Designing an antibody Fv against a Bacteroidota HMA domain-containing protein

The target is an HMA domain-containing protein from Bacteroidota: MDSSKTATVKVKGVTCSMDVKMISANVEKLNGVSSCKPGKQGTTTTFDVKFNPALITEKEIFAAVEGTGSCENPKERPYKVKQ

The starting Fv, numbered sequentially along each chain, is: VH: EVQLVESGGGLVQPGGSLRLSCAASGFTFGYHYMNWVRQAPGKGLEWVGEIRDSDRSYTTHYAESVKGRFTISRDDSKNSLYLQMNSLKTEDTAVYYCARANYYDWGDGAIVLRFDPWGQGTTVTVSS VL: DIVMTQTPLSLSVTPGQPASISCKSSQSLEVKFDFTLLNWVLQKPGQSPQRLIYEASNRHSGVPDRFSGSGSGTDFTLKISRVEAEDVGVYYCMQSIIPRTFGQGTKLEIK

Computed backbone of the complex, before any changes:
Amino acid sequence: MDSSKTATVKVKGVTCSMDVKMISANVEKLNGVSSCKPGKQGTTTTFDVKFNPALITEKEIFAAVEGTGSCENPKERPYKVKQ
Amino acid sequence: EVQLVESGGGLVQPGGSLRLSCAASGFTFGYHYMNWVRQAPGKGLEWVGEIRDSDRSYTTHYAESVKGRFTISRDDSKNSLYLQMNSLKTEDTAVYYCARANYYDWGDGAIVLRFDPWGQGTTVTVSS
Amino acid sequence: DIVMTQTPLSLSVTPGQPASISCKSSQSLEVKFDFTLLNWVLQKPGQSPQRLIYEASNRHSGVPDRFSGSGSGTDFTLKISRVEAEDVGVYYCMQSIIPRTFGQGTKLEIK
Repeated sequence: MDSSKTATVKVKGVTCSMDVKMISANVEKLNGVSSCKPGKQGTTTTFDVKFNPALITEKEIFAAVEGTGSCENPKERPYKVKQ
Repeated sequence: EVQLVESGGGLVQPGGSLRLSCAASGFTFGYHYMNWVRQAPGKGLEWVGEIRDSDRSYTTHYAESVKGRFTISRDDSKNSLYLQMNSLKTEDTAVYYCARANYYDWGDGAIVLRFDPWGQGTTVTVSS
Repeated sequence: DIVMTQTPLSLSVTPGQPASISCKSSQSLEVKFDFTLLNWVLQKPGQSPQRLIYEASNRHSGVPDRFSGSGSGTDFTLKISRVEAEDVGVYYCMQSIIPRTFGQGTKLEIK
């Protein structure tokens, strides 16, 4: 039984290729997320997130994105989710 | 500019002690893990150890060859990394580099992704 | 400890020609979240080590695009598509799983 949903998350502040992998990892560690794949890359970078809405909300996914450190400075939080 | 400058190297007899310093500038020192790497004359690079940040309670890790003899510490208010070397052996003769580590911490663990920058090194000679 | 084995240990190259350096680890360097904990470091004559490649294939800022890294698992390669005089030095692979270990180094010289 699989109650999965996909969200496309638009993210500003991605400046290096490693940022993309770190964001994906931080989202994929969440209980209820099955995948977080980078999509279109640019000044706004997208991520396709597959998740179980019974286990996790989009708000929690957005918080994990914005809580990710940057590749240049591990404690900076430069990412902003755009709606 | 991001800069690391080591100091405190010198000549010491076997069994002696020496304390190295690494002064950091141009970045927020407390946000990073720090490492020591050494290079014996004519030899390759050898990792000595790391110290993590305050979020990881300044946890340290050491290469087996120095464990129990060397202690890494840091003072974030002084932007400084230290290496206390005790019970020195002739095999500890090397240039000692400090290096800033960039890492990813996901809560349950952390990994170091790269070292950047490296300092210029300070030379330790352990000889009778 | 993870043993890192580089081949060749010495390499003499005519300027403008390609160079290739192999690095093999005794264990997989693939870790959680698909990170590959393999770095390449260059030490030019008389200088401290400097960054080159991280996570097997990502060039650090300022590294010329003639340098490329590849590989996964236990087998990694650094390539220089067209060697220049400034590329002279010793190239090390390094794995960043604790305890961190380096390969023996590959000395690159101009022929």

All structures and binding outcomes described here come from computation, and none has been measured in an experiment.

What does heavy Y31→N do in CDR-H1? Predicted affinity is far lower than for the starting design, which remains the baseline. The tyrosine rests against target K75, and with asparagine there is no reliable model of the complex. Lost packing may contribute, but the new contacts are too uncertain to establish a cause.

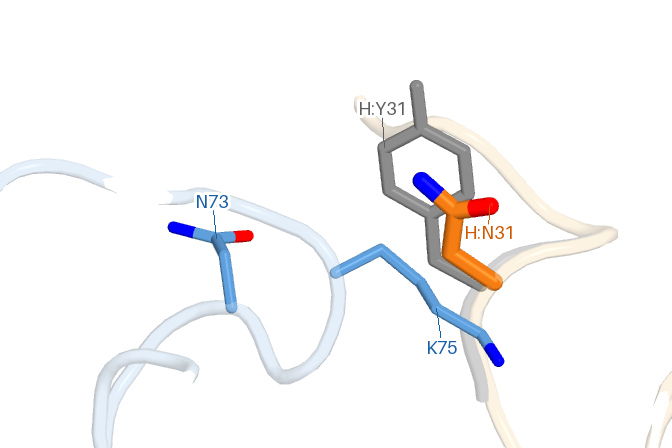
Heavy Y31→N is shown with the old side chain in gray, the new one in orange, and target N73 and K75 in blue. Dashes in these pictures mark polar contacts in a single prediction; the discussion ignores those that don't recur across predictions.

How does heavy R114→M fare in CDR-H3? The substitution is predicted to be neutral, and the baseline keeps arginine. Heavy R114 hydrogen bonds to the backbone of target C71 and forms a salt bridge with target E72, whereas methionine holds no consistent contact. Elsewhere, light N58 gains a hydrogen bond to target S17. That bond may compensate, or the arginine's interactions may simply add little.

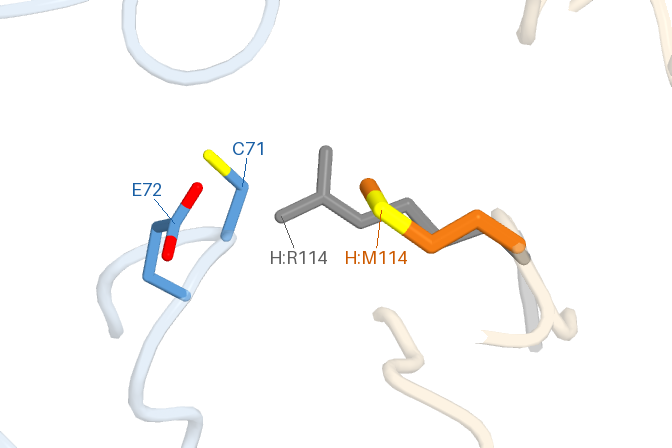
Heavy R114→M is shown beside target C71 and E72.

What happens with light F35→L in CDR-L1? This variant is predicted to bind worse and is set aside. The phenylalanine lies against M18 and K21 on a target helix. Leucine is also hydrophobic but may cover those long side chains less fully than a ring does, a tentative reading because the variant cannot be placed with confidence.

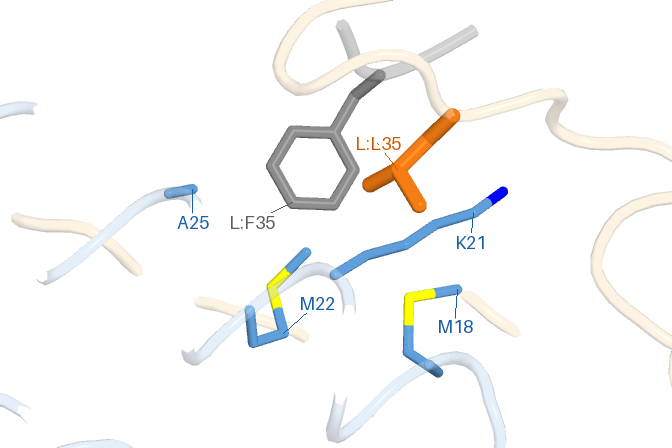
Light F35→L appears with target M18, K21, M22 and A25.

What about heavy Y104→V, back in CDR-H3? It comes out far behind in the prediction, so tyrosine stays. Heavy Y104 does two jobs on the target helix, packing against M22 and A25 while hydrogen bonding to both the backbone and the side chain of N26. The valine variant yields no trustworthy structure, but such a short, nonpolar side chain would be unlikely to replace either job fully.

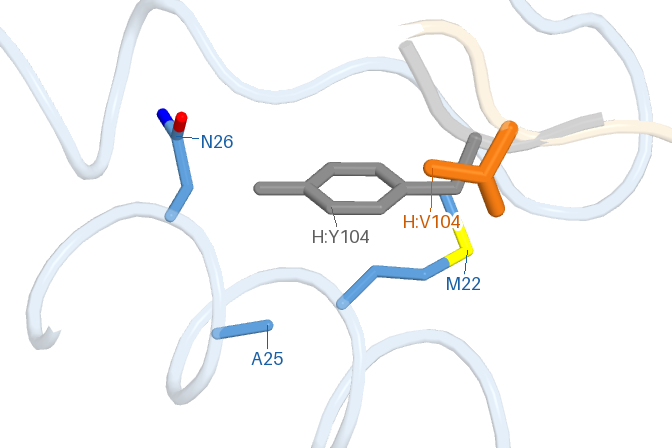
Heavy Y104→V is drawn with target M22, A25 and N26.

How does light F33→L in CDR-L1 compare with the baseline? Predicted affinity is lower, and the substitution is dropped. The original ring sits against target A25 and K29. Leucine's contacts remain unresolved, although a flat ring plausibly fits better over an alanine methyl group and the hydrocarbon stem of a lysine.

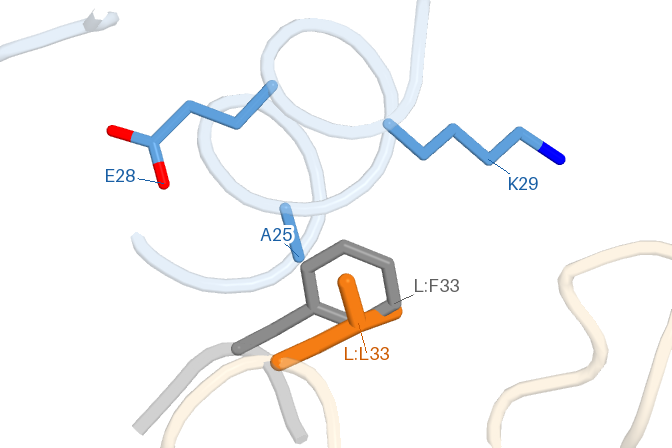
Light F33→L is shown near target A25, E28 and K29.

And light F33→D at the same position? This is predicted to be strongly deleterious, so phenylalanine again stays. Aspartate offers little nonpolar surface to replace the ring on target A25 and K29. Its charge could attract that lysine but could also repel nearby target E28. With no dependable bound arrangement for the variant, these explanations remain conjecture.

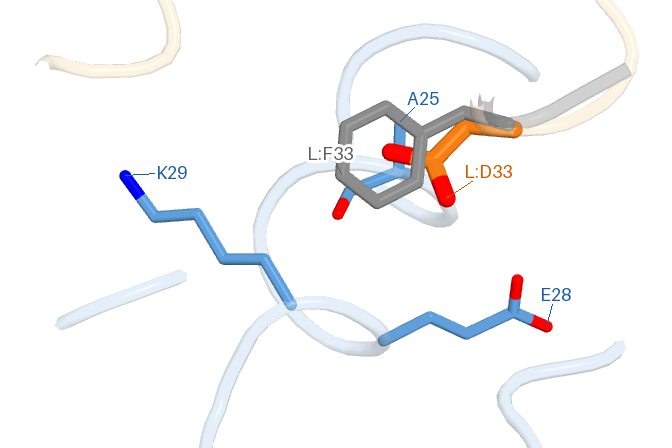
Light F33→D is laid onto the earlier design's pose, beside target A25, E28 and K29.

What comes of heavy L113→W in CDR-H3? The variant is predicted to bind better and becomes the baseline. Leucine packs only against target M18, while tryptophan keeps that contact and reaches target C71 as well. The larger ring system appears to fill space between the target's helix and its loop. The gain comes despite heavy D116 now lying close to the similarly charged target E72.

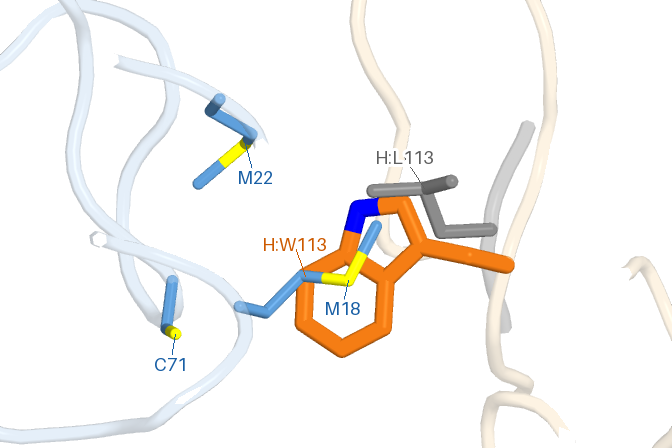
Heavy L113→W appears with target M18, M22 and C71.

With tryptophan carried forward, what does heavy H32→F do in CDR-H1? Predicted affinity is higher, and phenylalanine joins the baseline. Histidine touches target P74, whereas phenylalanine lies against both N73 and P74 in that loop. Aromatic rings often pack well on proline, and the larger, less polar ring probably suits this surface. The close approach of heavy D116 to target E72 also disappears, which may help.

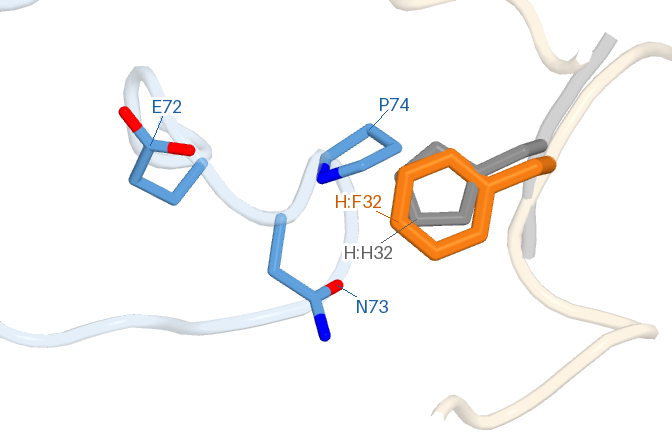
Heavy H32→F is drawn beside target E72, N73 and P74.

How does the neighboring heavy Y31→D turn out? It is predicted to be beneficial and is carried forward with heavy W113 and F32. In the baseline it replaces, tyrosine packs against target N73 and K75. Aspartate keeps both contacts and adds a hydrogen bond to target N73, so a ring is evidently not required here. A negative charge near target K75 may explain why aspartate fares so differently from asparagine, although it forms no salt bridge in the model. The comparison is imperfect, because asparagine is tested without the other two substitutions.

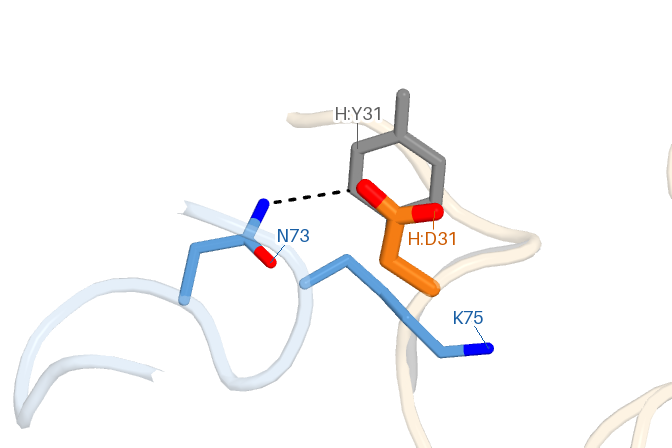
Heavy Y31→D is shown with target N73 and K75.

What is the effect of heavy Y104→R on this baseline? The variant is predicted to bind far worse and is discarded. Tyrosine here packs against target M22, A25 and N26 and retains both hydrogen bonds to N26. Of these partners arginine keeps only M22, turning instead to touch target G69 and hydrogen bond to its backbone. The Fv also shifts, separating heavy D31 from its packing on target N73 and light F35 from target A25, and breaking the bond from heavy R114 to target C71. One new hydrogen bond seems a poor exchange for such widespread losses.

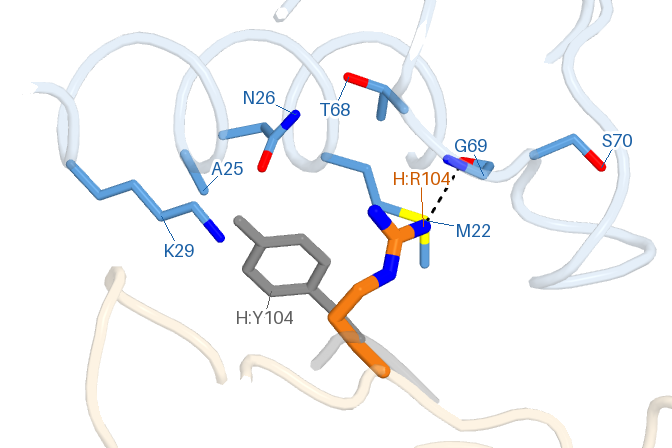
Heavy Y104→R appears among target residues including M22, A25, N26 and G69.

Where does heavy Y104→H land? It comes out behind in the prediction, leaving the baseline unchanged. Histidine still meets target M22 but loses the packing on target A25 and N26, along with both hydrogen bonds. The penalty is milder than with valine or arginine, perhaps because a smaller aromatic ring preserves part of tyrosine's fit.

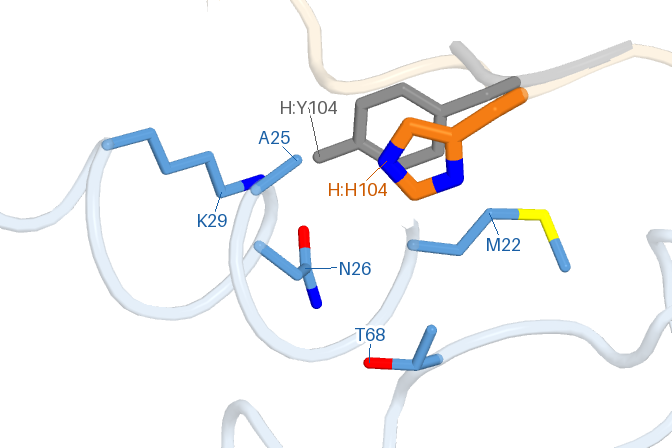
Heavy Y104→H is drawn with target M22, A25, N26, K29 and T68.

What if heavy F32→H restores the starting residue in CDR-H1? Predicted affinity is lower, so phenylalanine is retained. Its packing on target N73 and P74 gives way to a histidine that only grazes those residues and target E72. Heavy R114 also trades its hydrogen bond to the backbone of target C71 for a salt bridge with target E72. The preference for phenylalanine thus holds with either tyrosine or aspartate next door, consistent with closer packing on the loop.

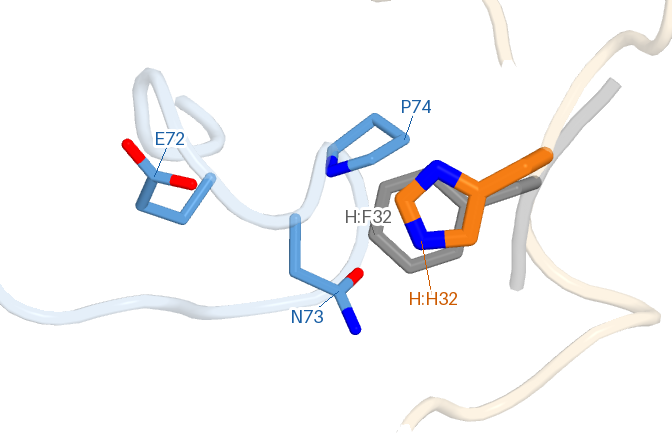
Heavy F32→H is shown near target E72, N73 and P74.

How does heavy Y104→L perform in CDR-H3? It is predicted to be strongly deleterious and is not kept. Leucine contacts only target M22, giving up tyrosine's packing on target A25 and every interaction with target N26. Light F35 loses target A25 too. A new hydrogen bond from heavy Y103 to target K75 and a salt bridge from heavy R114 to target E72 do not make up the difference. Hydrophobicity alone appears insufficient at this position.

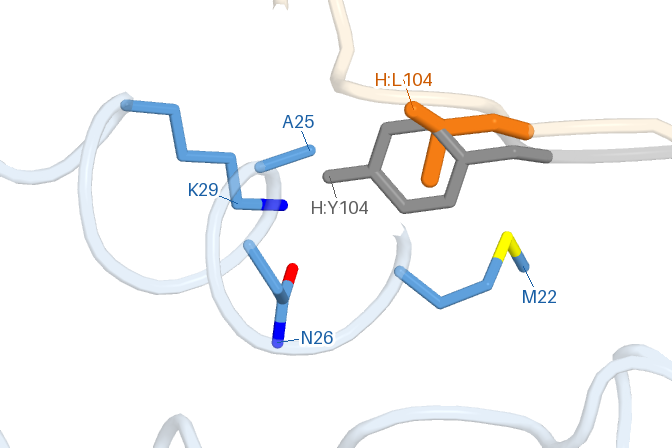
Heavy Y104→L appears beside target M22, A25, N26 and K29.

What does heavy Y103→K do, one residue earlier in the same loop? Predicted affinity is far lower, and the baseline stands. This tyrosine leans on target P74, the proline that heavy F32 also contacts. Lysine removes the ring and may bring a positive charge near target K75. Either could hurt, but the model settles on no convincing complex that would distinguish them.

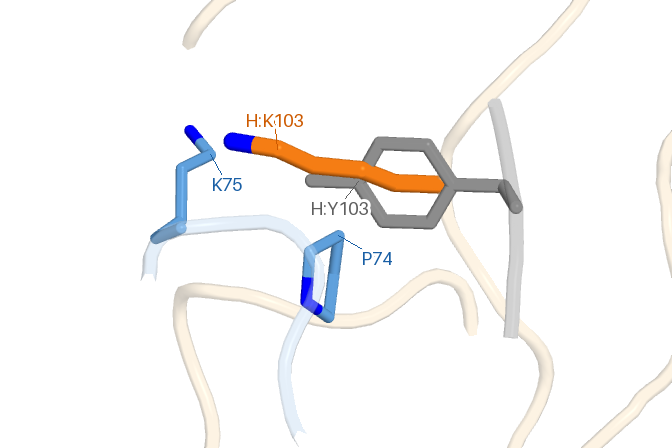
Heavy Y103→K is laid onto the earlier design's pose, with target P74 and K75.

What follows when heavy W113→L returns this CDR-H3 position to its starting residue? The variant comes out far behind in the prediction, so tryptophan stays. In the current baseline it packs against target M18, M22 and C71, whereas leucine merely brushes the two methionines. Heavy Y103 gains a hydrogen bond to target K75 without rescuing the variant. The loss is larger than the earlier gain from tryptophan, suggesting that its bridging role matters more alongside the CDR-H1 substitutions.

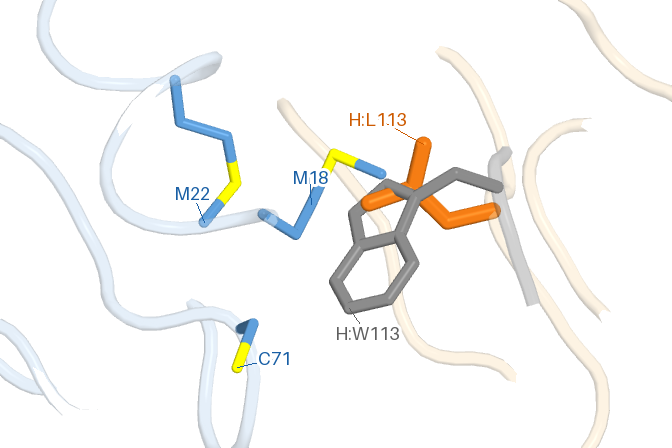
Heavy W113→L is drawn with target M18, M22 and C71.

The best design overall carries heavy Y31→D + H32→F + L113→W, with the light chain unchanged. It is predicted to bind far better than the start, and its interface is modelled with confidence. Its sequence is: VH: EVQLVESGGGLVQPGGSLRLSCAASGFTFGDFYMNWVRQAPGKGLEWVGEIRDSDRSYTTHYAESVKGRFTISRDDSKNSLYLQMNSLKTEDTAVYYCARANYYDWGDGAIVWRFDPWGQGTTVTVSS VL: DIVMTQTPLSLSVTPGQPASISCKSSQSLEVKFDFTLLNWVLQKPGQSPQRLIYEASNRHSGVPDRFSGSGSGTDFTLKISRVEAEDVGVYYCMQSIIPRTFGQGTKLEIK

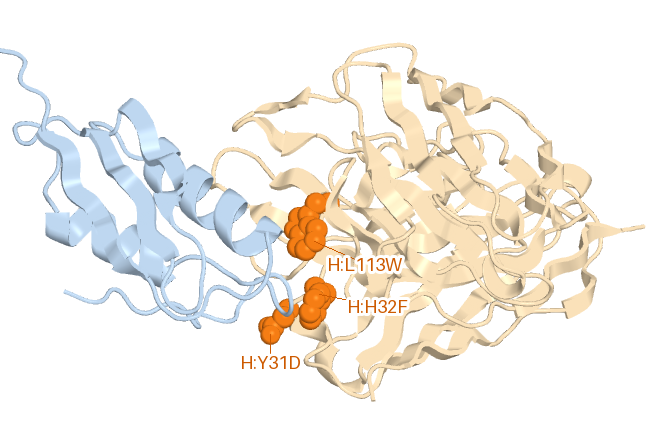
The whole final complex shows the target in pale blue, the binder in pale orange, and the side chains of heavy Y31→D + H32→F + L113→W as orange spheres.

The predictions favor a binder that covers both the target's helix and its C71 to K75 loop with aromatic side chains. On the helix, heavy 104 calls for tyrosine, which combines packing on target M22 and A25 with hydrogen bonds to target N26. Light 33 and 35 favor phenylalanine along the same helix, and heavy 113 favors a tryptophan large enough to span the target's M18, M22 and C71. On the loop, heavy F32 and Y103 supply rings against target P74.

Acidic residues accompany this packing. Aspartate is favored at heavy 31, where it hydrogen bonds to target N73. Heavy D53 and D55 pair with target K75, and light E55 with target K21, although no variant tests these three. Heavy R114 appears more tolerant, accepting methionine in the starting design with no clear predicted change.

The predictions argue against swapping these rings for leucine at light 33, light 35 or heavy 113, and against valine, leucine, arginine or histidine at heavy 104. They also disfavor asparagine at heavy 31, histidine at heavy 32, aspartate at light 33 and lysine at heavy 103.